Interviewer: What is the target, and where does the binder sit?

Designer: It is 1-acyl-sn-glycerol-3-phosphate acyltransferase from an Acidobacteriota bacterium. Our 92-residue minibinder covers a patch of largely hydrophobic helices and the loops beside them. Every structure and binding effect here is computed, not measured.

Interviewer: The target sequence is: MEIDPARSYVFLANHQSLFDIPLLLATVPGPVRMMAKRSLFRIPIFGWALSAGGFIPIDRGDRSTARDSFASAIAHIRGGTSILLFPEGTRSLEDTLLTFQRGGFLLALKSGLPIVPVGIRGTRAVQRKGAWTIVPGPVSISYGTPIDTASYGVRRKKELIEEVRRRVAELAGLAVGEEEAS

The binder starts as: SRRRRTLRDVFRAMLALMAERRREGGVITAEVIQELISIARGHVRRLLKEDGIDLDALAEEFREMIMDHDMSDEERTALLLLAKVIEEERRR

Co-folded model of the target and the binder:
């Protein structure tokens, strides 16, 4: 594992549960700011914690709000922190990996930072769909080898997405659902 | 005799547990996170049921607590877990 806590990265993790957020925050190597779906900020008390904790709100694919989120993420990167987000854009309800949105990849390419693929297993069982309670259960997190984004460039973004998606799926033990259906 | 706990007391207990587990194994695991939730849940339930604090008062105490801090990642973790537990109890 070549992750250096003194360096900045873009961490891209699969998403199964709200439990993923505190779990990743507690385990990620080095200083980090997470991007979180804007709707979570509307949850009373929890949303206040997200705001106070400096989480960066992001909307699913909206160009205008994506630009604001990018500017905030870039500011944190220039301040020496890593950025972590869920490229699926929402929690997967099945044991499959959803299509990855481009935002995190564009952030990494624009900032020149390596991407670290992250695989999370077991969190859907710990916090089921529609449930607010967390129950005990086995969970694992795997931080993969950083991927150099400079060699890809914007023109090879599709190849980068495919490689990162493959590595996240392997780390999470998930089938590549939508890619299989194409 | 019973002493009144605050959310700040709970928050600090959670941070102390994280520090203890880090000394033992050097890493915070998913099991440690689940322990933190269990501890937070127990204290929050005590505040609500045994100490007579209502949910609105607890939410206000939480808001005041978060306004005072420039936070480390560990503090953000404990804060989010505590917030999640309070919201969990609100929905019960």
């Amino acid at each position: 594992m070549e992750i250096d806590p003194a360096r900045s990265y873009v961490f891209l993790a699969n998403h199964q549960s709200l439990f993923d957020i505190p779990l990743l925050l507690a385990t990620v190597p080095g200083p980090v700011r997470m991007m979180a779906k804007r709707s979570l900020f509307r949850i009373p008390i929890f949303g206040w914690a997200l705001s106070a904790g400096g989480f960066i709100p992001i909307d699913r694919g909206d160009r205008s709000t994506a630009r604001d989120s990018f500017a905030s993420a870039i500011a944190h990167i220039r301040g020496g922190t890593s950025i972590l987000l869920f490229p699926e854009g929402t929690r997967s309800l099945e044991d499959t990996l959803l299509t990855f949105q481009r935002g995190g990849f564009l952030l990494a390419l624009k900032s020149g930072l390596p991407i670290v693929p992250v695989g999370i297993r077991g969190t859907r069982a710990v916090q089921r769909k529609g449930a607010w309670t967390i129950v005990p259960g086995p969970v694992s997190i795997s931080y993969g080898t950083p991927i150099d984004t400079a060699s890809y460039g914007v023109r090879r973004k599709k190849e980068l997405i495919e490689e990162v998606r493959r590595r996240v799926a392997e780390l999470a033990g998930l089938a590549v659902g939508e890619e299989e259906a194409s | 005799s019973r002493r009144r706990r605050t959310l700040r007391d709970v928050f600090r207990a959670m941070l102390a547990l994280m520090a203890e587990r880090r000394r033992e194994g050097g890493v915070i695991t998913a099991e440690v996170i689940q322990e933190l939730i269990s501890i937070a849940r127990g204290h929050v339930r005590r505040l609500l049921k045994e100490d007579g604090i209502d949910l609105d008062a607890l939410a206000e105490e939480f808001r005041e607590m978060i306004m005072d801090h420039d936070m480390s990642d560990e503090e953000r973790t404990a804060l989010l877990l505590l917030a999640k537990v309070i919201e969990e109890e609100r929905r019960r």

What do the binder replacements D73F, L81R and A83V do to complex formation?

Designer: It is predicted to be strongly disfavoured. In the binder's fourth helix, D73 starts against target L25, L81 against P22, and A83 against I45 and F46. The candidate has no reliable pose, so I cannot single out a cause.

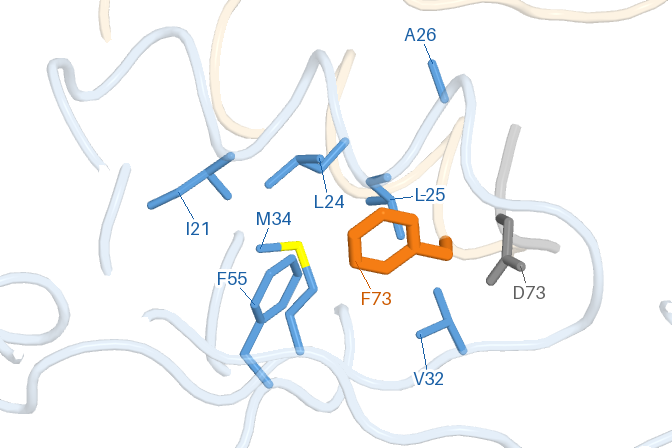
D73F overlaid on the earlier pose near target L25 and V32, with the old side chain gray, the new one orange and target residues blue. Dashes in these pictures mark polar contacts in a single prediction; the text counts only contacts that most of the models share.

Interviewer: Are A59V, R63G, I66L and R76Q likely to hurt the interaction?

Designer: No, it is predicted to stay about the same. In the third helix, glycine gives up R63's contact with target W48, V59 keeps its partners, and L66 adds target A49. Q76 removes a positive charge near target R33 but loses L25. Gains and losses may cancel.

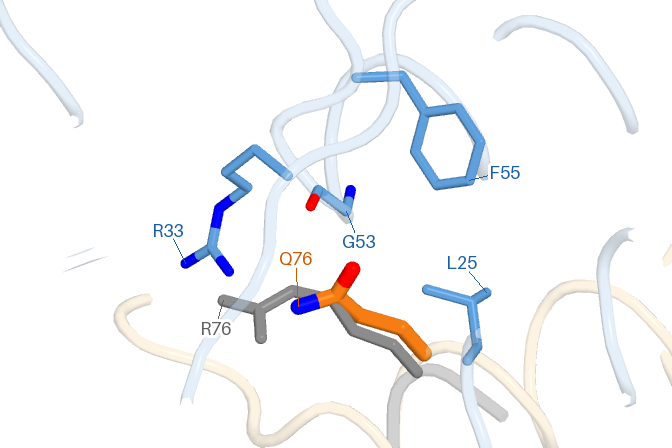
R76Q beside target L25, R33 and G53.

Interviewer: Does I28L strengthen, weaken or preserve binding?

Designer: It weakens it, by this prediction. This binder loop residue goes from grazing target A26 to resting on it, but binder D73 and R76 lose target L25, and E87 loses target I43. The new shape may shift the binder slightly.

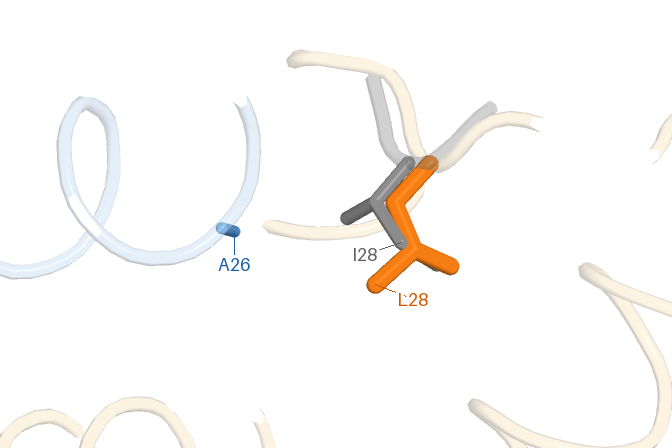
I28L next to target A26.

Interviewer: True or false: with D73R, the binder no longer binds as well as the working design.

Designer: False; it is predicted to bind better. Aspartate only lies against target L25. Arginine keeps that contact, reaches V28 and hydrogen-bonds to the target backbone at V28 and G30. Its length and hydrogen-bond donors probably suit that loop's carbonyls. R73 joins the working design.

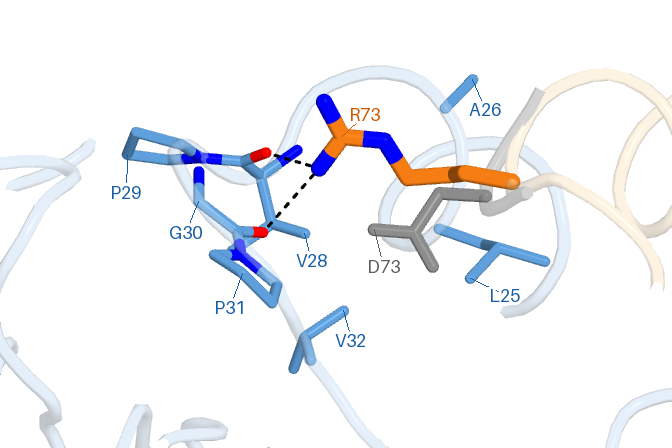
D73R with target L25, V28 and G30.

Interviewer: What is the prediction for I33L, A83L and E88M?

Designer: Complex formation is heavily disfavoured, with no dependable model of the complex. Binder I33 normally meets target F19 and A26, while E88 hydrogen-bonds to the backbone of target I134, a role methionine fills poorly. Leucine may also be too big for A83's place against target I45 and F46.

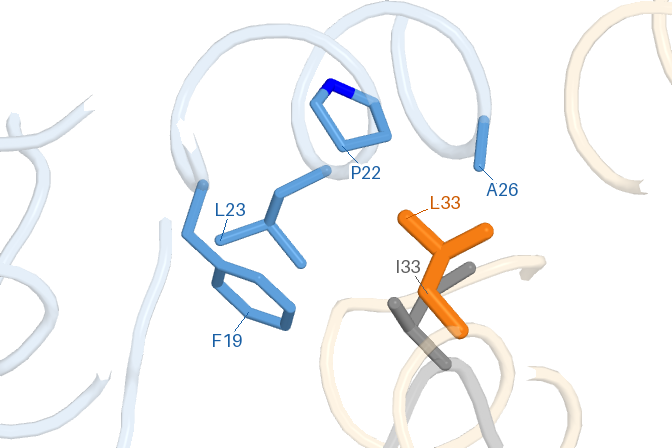
I33L overlaid on the earlier pose near target F19, L23 and A26.

Interviewer: Would A59S, L81E, E88R and R90L hurt?

Designer: Yes, badly, the prediction says, and the binder's placement becomes uncertain. A59 and L81 are nonpolar contacts, the first for target I45 and W48, the second for P22. Both turn polar, and E88 reverses charge beside target W132, while R90 has little contact to lose. Their effects cannot be separated.

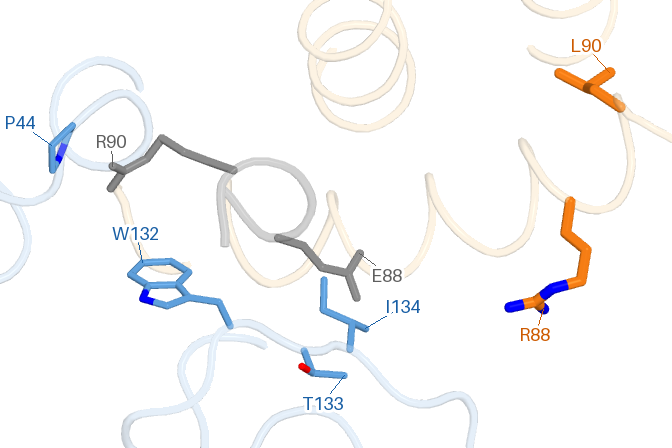
E88R and R90L overlaid on the earlier pose near target P44, W132 and I134.

Interviewer: What is your estimate for Q34T, R76M, E87D and E88D?

Designer: Weaker predicted binding. M76 keeps target L25 and G53, but the other replacements all shorten side chains. T34 loses the hydrogen bond to target G137, D88 loses the one to I134, and both aspartates draw back from target W132. With the acids' charge unchanged, reach seems to matter.

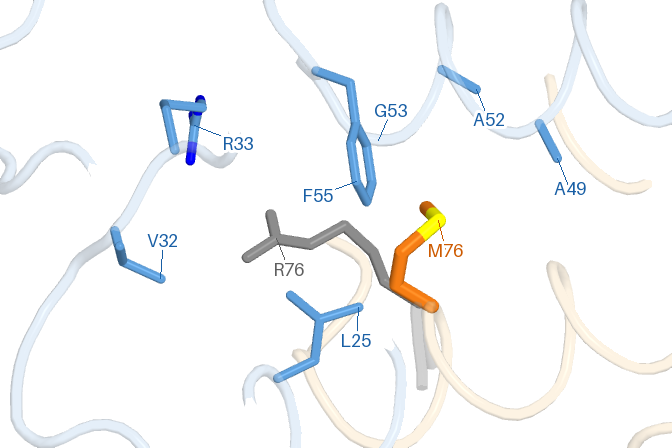
R76M among target L25, R33 and G53.

Interviewer: True or false: Q34M, R73Y, L81V and E88L leave the candidate binding less well.

Designer: True, far less well in the model. Y73 trades target L25 and V28 for G30 through V32. M34 and L88 find nonpolar contacts but forfeit hydrogen bonds to target G137 and I134, while V81 retains P22. Losing those loop anchors together may explain the drop.

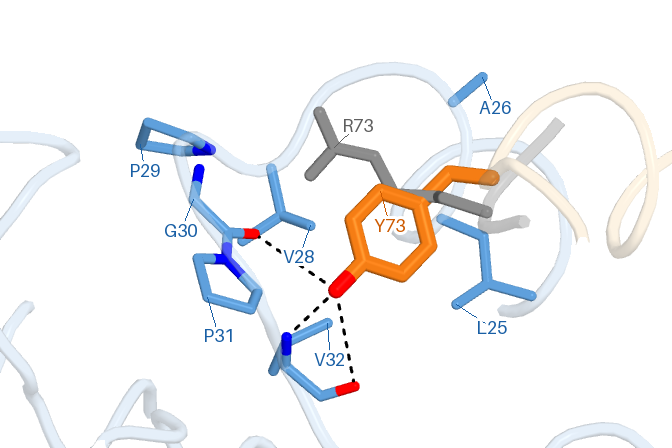
R73Y beside target V28, G30, P31 and V32.

Interviewer: How do I33V, I86L and R91Q affect complex formation?

Designer: It is predicted to be favoured, and all three carry forward. In the second helix, V33 keeps target F19 and exchanges A26 for L23. In the fourth, L86 still meets target I45, and Q91 still meets W132. Such modest contact changes do not clearly explain the gain.

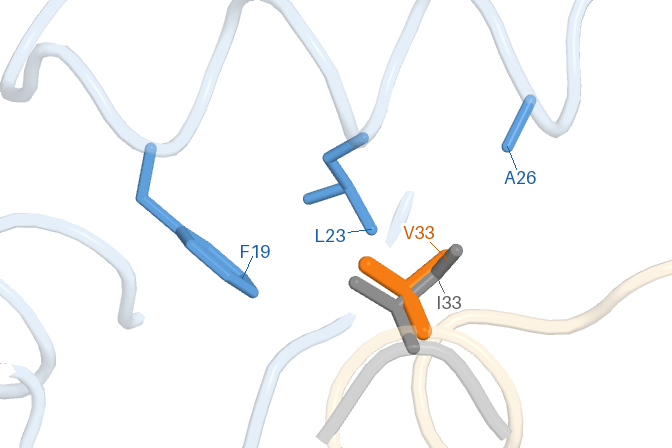
I33V with target F19, L23 and A26.

Interviewer: Are T77W, A83L, L86M and Q91L likely to hurt?

Designer: Yes, a large loss is predicted, with no trustworthy pose. Binder T77 and A83 are small residues set against target A26 and the I45–F46 pair, so crowding is plausible. The other replacements, facing target I45 and W132, could also contribute.

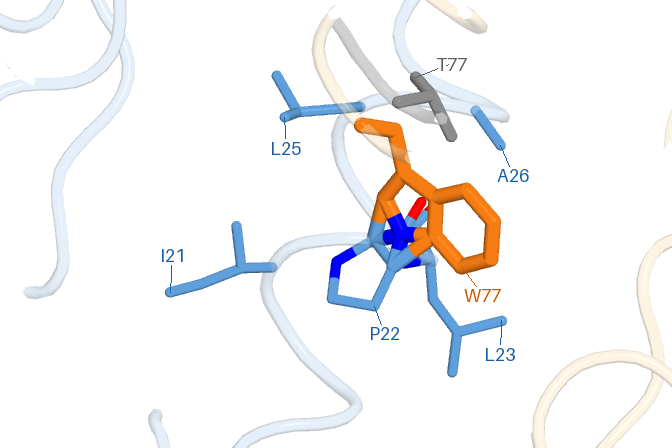
T77W near target P22, L25 and A26.

Interviewer: Do I28L, I37Y, M71W and K84M strengthen, weaken or preserve binding?

Designer: They strengthen it, as modelled, and all four enter the working design. M84 gives up lysine's hydrogen bond to target Q127 and contact with I134, but adds L18 and W132 to F19, P22 and F46. An uncharged, flexible chain plausibly suits that greasy cluster. Y37 keeps target I134 but loses F19, while L28 and W71 only graze the target. No replacement earns sole credit, and I28L alone is unfavourable in the starting design.

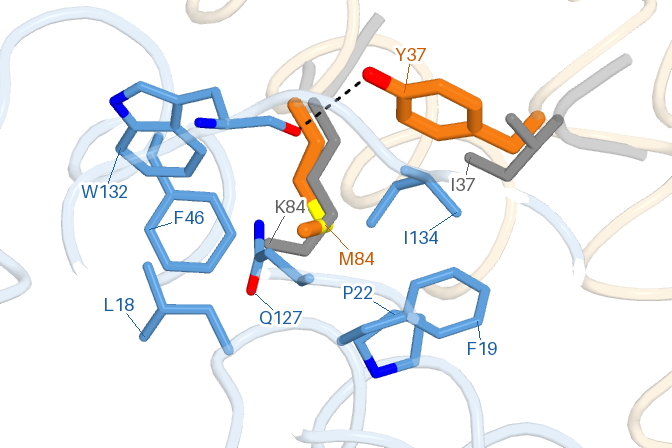
K84M and I37Y among target L18, F19, F46, W132 and I134.

Interviewer: True or false: R73F, L86D, R90W and Q91G reduce binding.

Designer: True, and the predicted loss is large. F73 cannot make arginine's hydrogen bonds to target V28 and G30, and G91 loses those glutamine now makes to G130 and W132. W90 stays on target I45, but D86 leaves it for W132. Both ends of the helix appear to lose their hold.

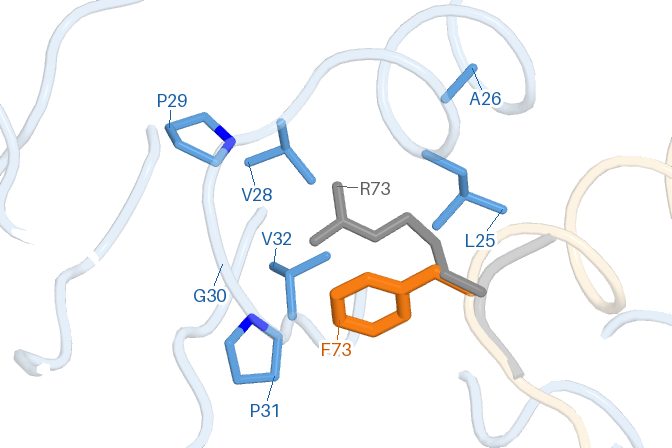
R73F beside target V28, G30, P31 and V32.

Interviewer: What do you predict for Q34F?

Designer: Complex formation is predicted to be essentially unaffected. Phenylalanine keeps target F19 and adds V126, I134, P136 and V139, but sacrifices the hydrogen bond to G137. Binder R41 also loses its bond to target I134, although Y37 gains one. The extra packing may only repay the losses, and Q34 stays.

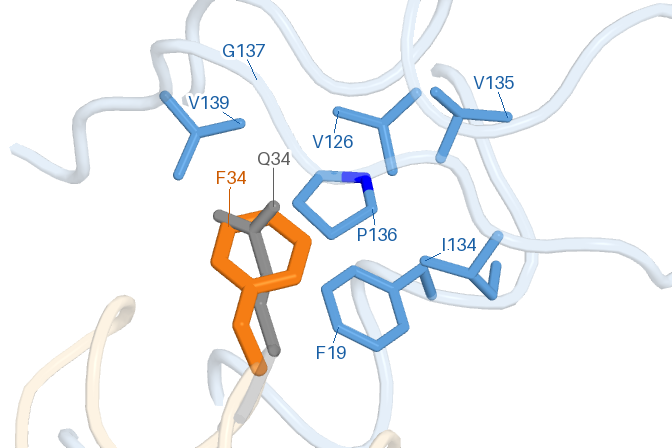
Q34F among target F19, V126, I134, P136 and V139.

Interviewer: Is I66L likely to hurt?

Designer: No, the modelled interaction stays about the same. Either side chain covers target W48 and A52 from the third helix, so branching seems unimportant here. The working design keeps isoleucine.

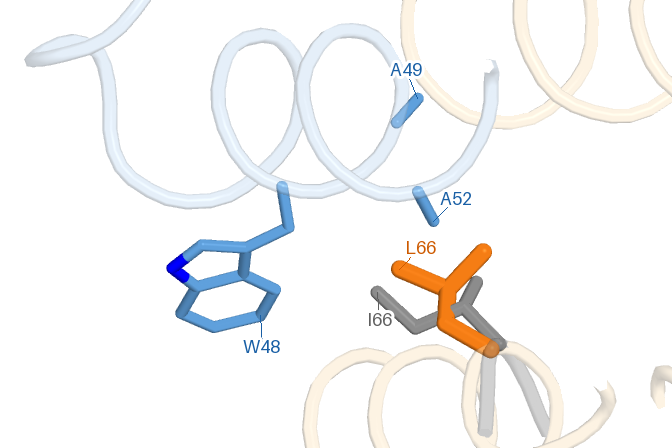
I66L with target W48, A49 and A52.

Interviewer: And your estimate for Q34F, R45K and R76K?

Designer: Predicted binding is preserved, and none is adopted. F34 again swaps a hydrogen bond for packing, and binder position 45 has no lasting contact either way. K76 moves the backbone hydrogen bond from target V32 to G53 while remaining positive near R33, apparently an even trade.

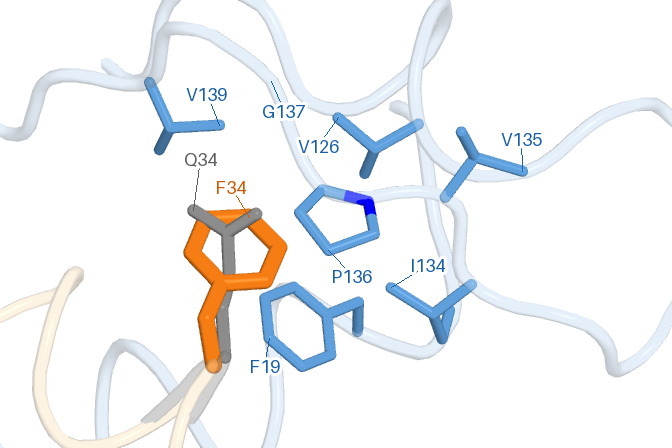
Q34F near target F19, I134, P136 and V139.

Interviewer: True or false: V33L, L80V, L81E and E87V bind less well than the working design.

Designer: False; this candidate is expected to bind about as well, though it is not kept. V80 retains only target F46 and F55, and V87 loses backbone hydrogen bonds to I45 and F46. L33 adds target A26, and E81 keeps P22 while exchanging F19 for I134. The contacts do not fully explain this tolerance.

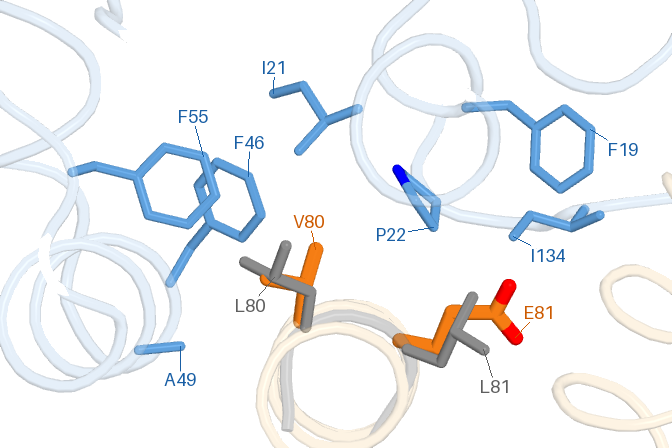
L80V and L81E with target F19, P22, F46, F55 and I134.

Interviewer: What happens to complex formation with A30S, Q34D, R73E and R90E?

Designer: It is predicted to be disfavoured. E73 gains a salt bridge with target R33 but abandons the V28 and G30 backbone. S30 loosens from target V139, D34 from F19 and G137, and E90 from P44 and I45. The charge pair apparently cannot cover those losses.

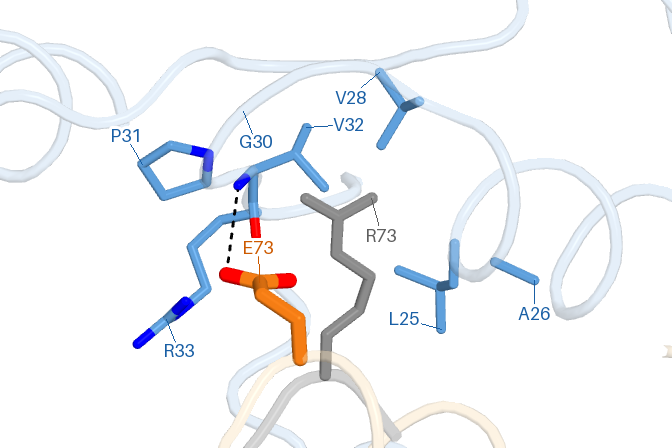
R73E near target V28, G30 and R33.

Interviewer: Which design comes out best?

Designer: The one carrying I28L, I33V, I37Y, M71W, D73R, K84M, I86L and R91Q. It is predicted to bind far better than the start, with a confidently modelled interface.

Its sequence is: SRRRRTLRDVFRAMLALMAERRREGGVLTAEVVQELYSIARGHVRRLLKEDGIDLDALAEEFREMIMDHDWSREERTALLLLAMVLEEERQR

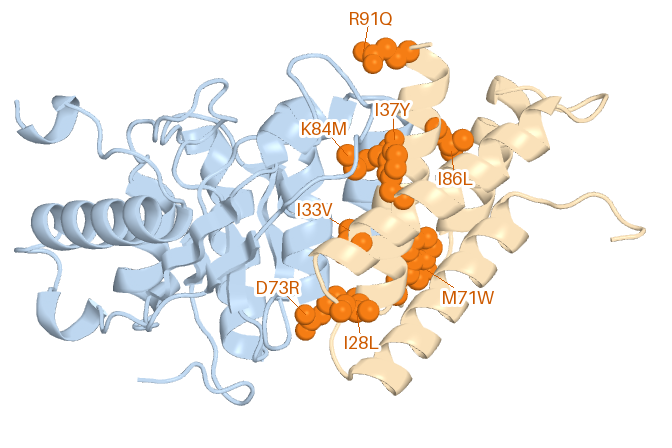
The final complex, with the target pale blue, the binder pale orange and side chains that differ from the start as orange spheres.

Interviewer: So what does this target want from a binder?

Designer: The predictions favour a nonpolar centre with hydrogen bonds around its rim. Binder L80, L81, A83, M84 and L86 cover the patch around target F19, P22, I45 and F46. Binder V33 and Y37 flank them on one side, F62 and I66 on the other. At the rim, long polar side chains reach the target's backbone. Arginine at binder position 73 has the clearest support, since it helps on its own; the case for Q34, E88 and Q91 rests on combined replacements.

The predictions argue against enlarging binder A83, putting an aromatic or acidic residue at 73, or shortening several rim side chains together, though that evidence also comes mostly from grouped changes. There is room for leucine at 66, phenylalanine at 34 and, in combination, lysine or glutamine at 76, but extra hydrophobic contact alone does not guarantee better predicted binding.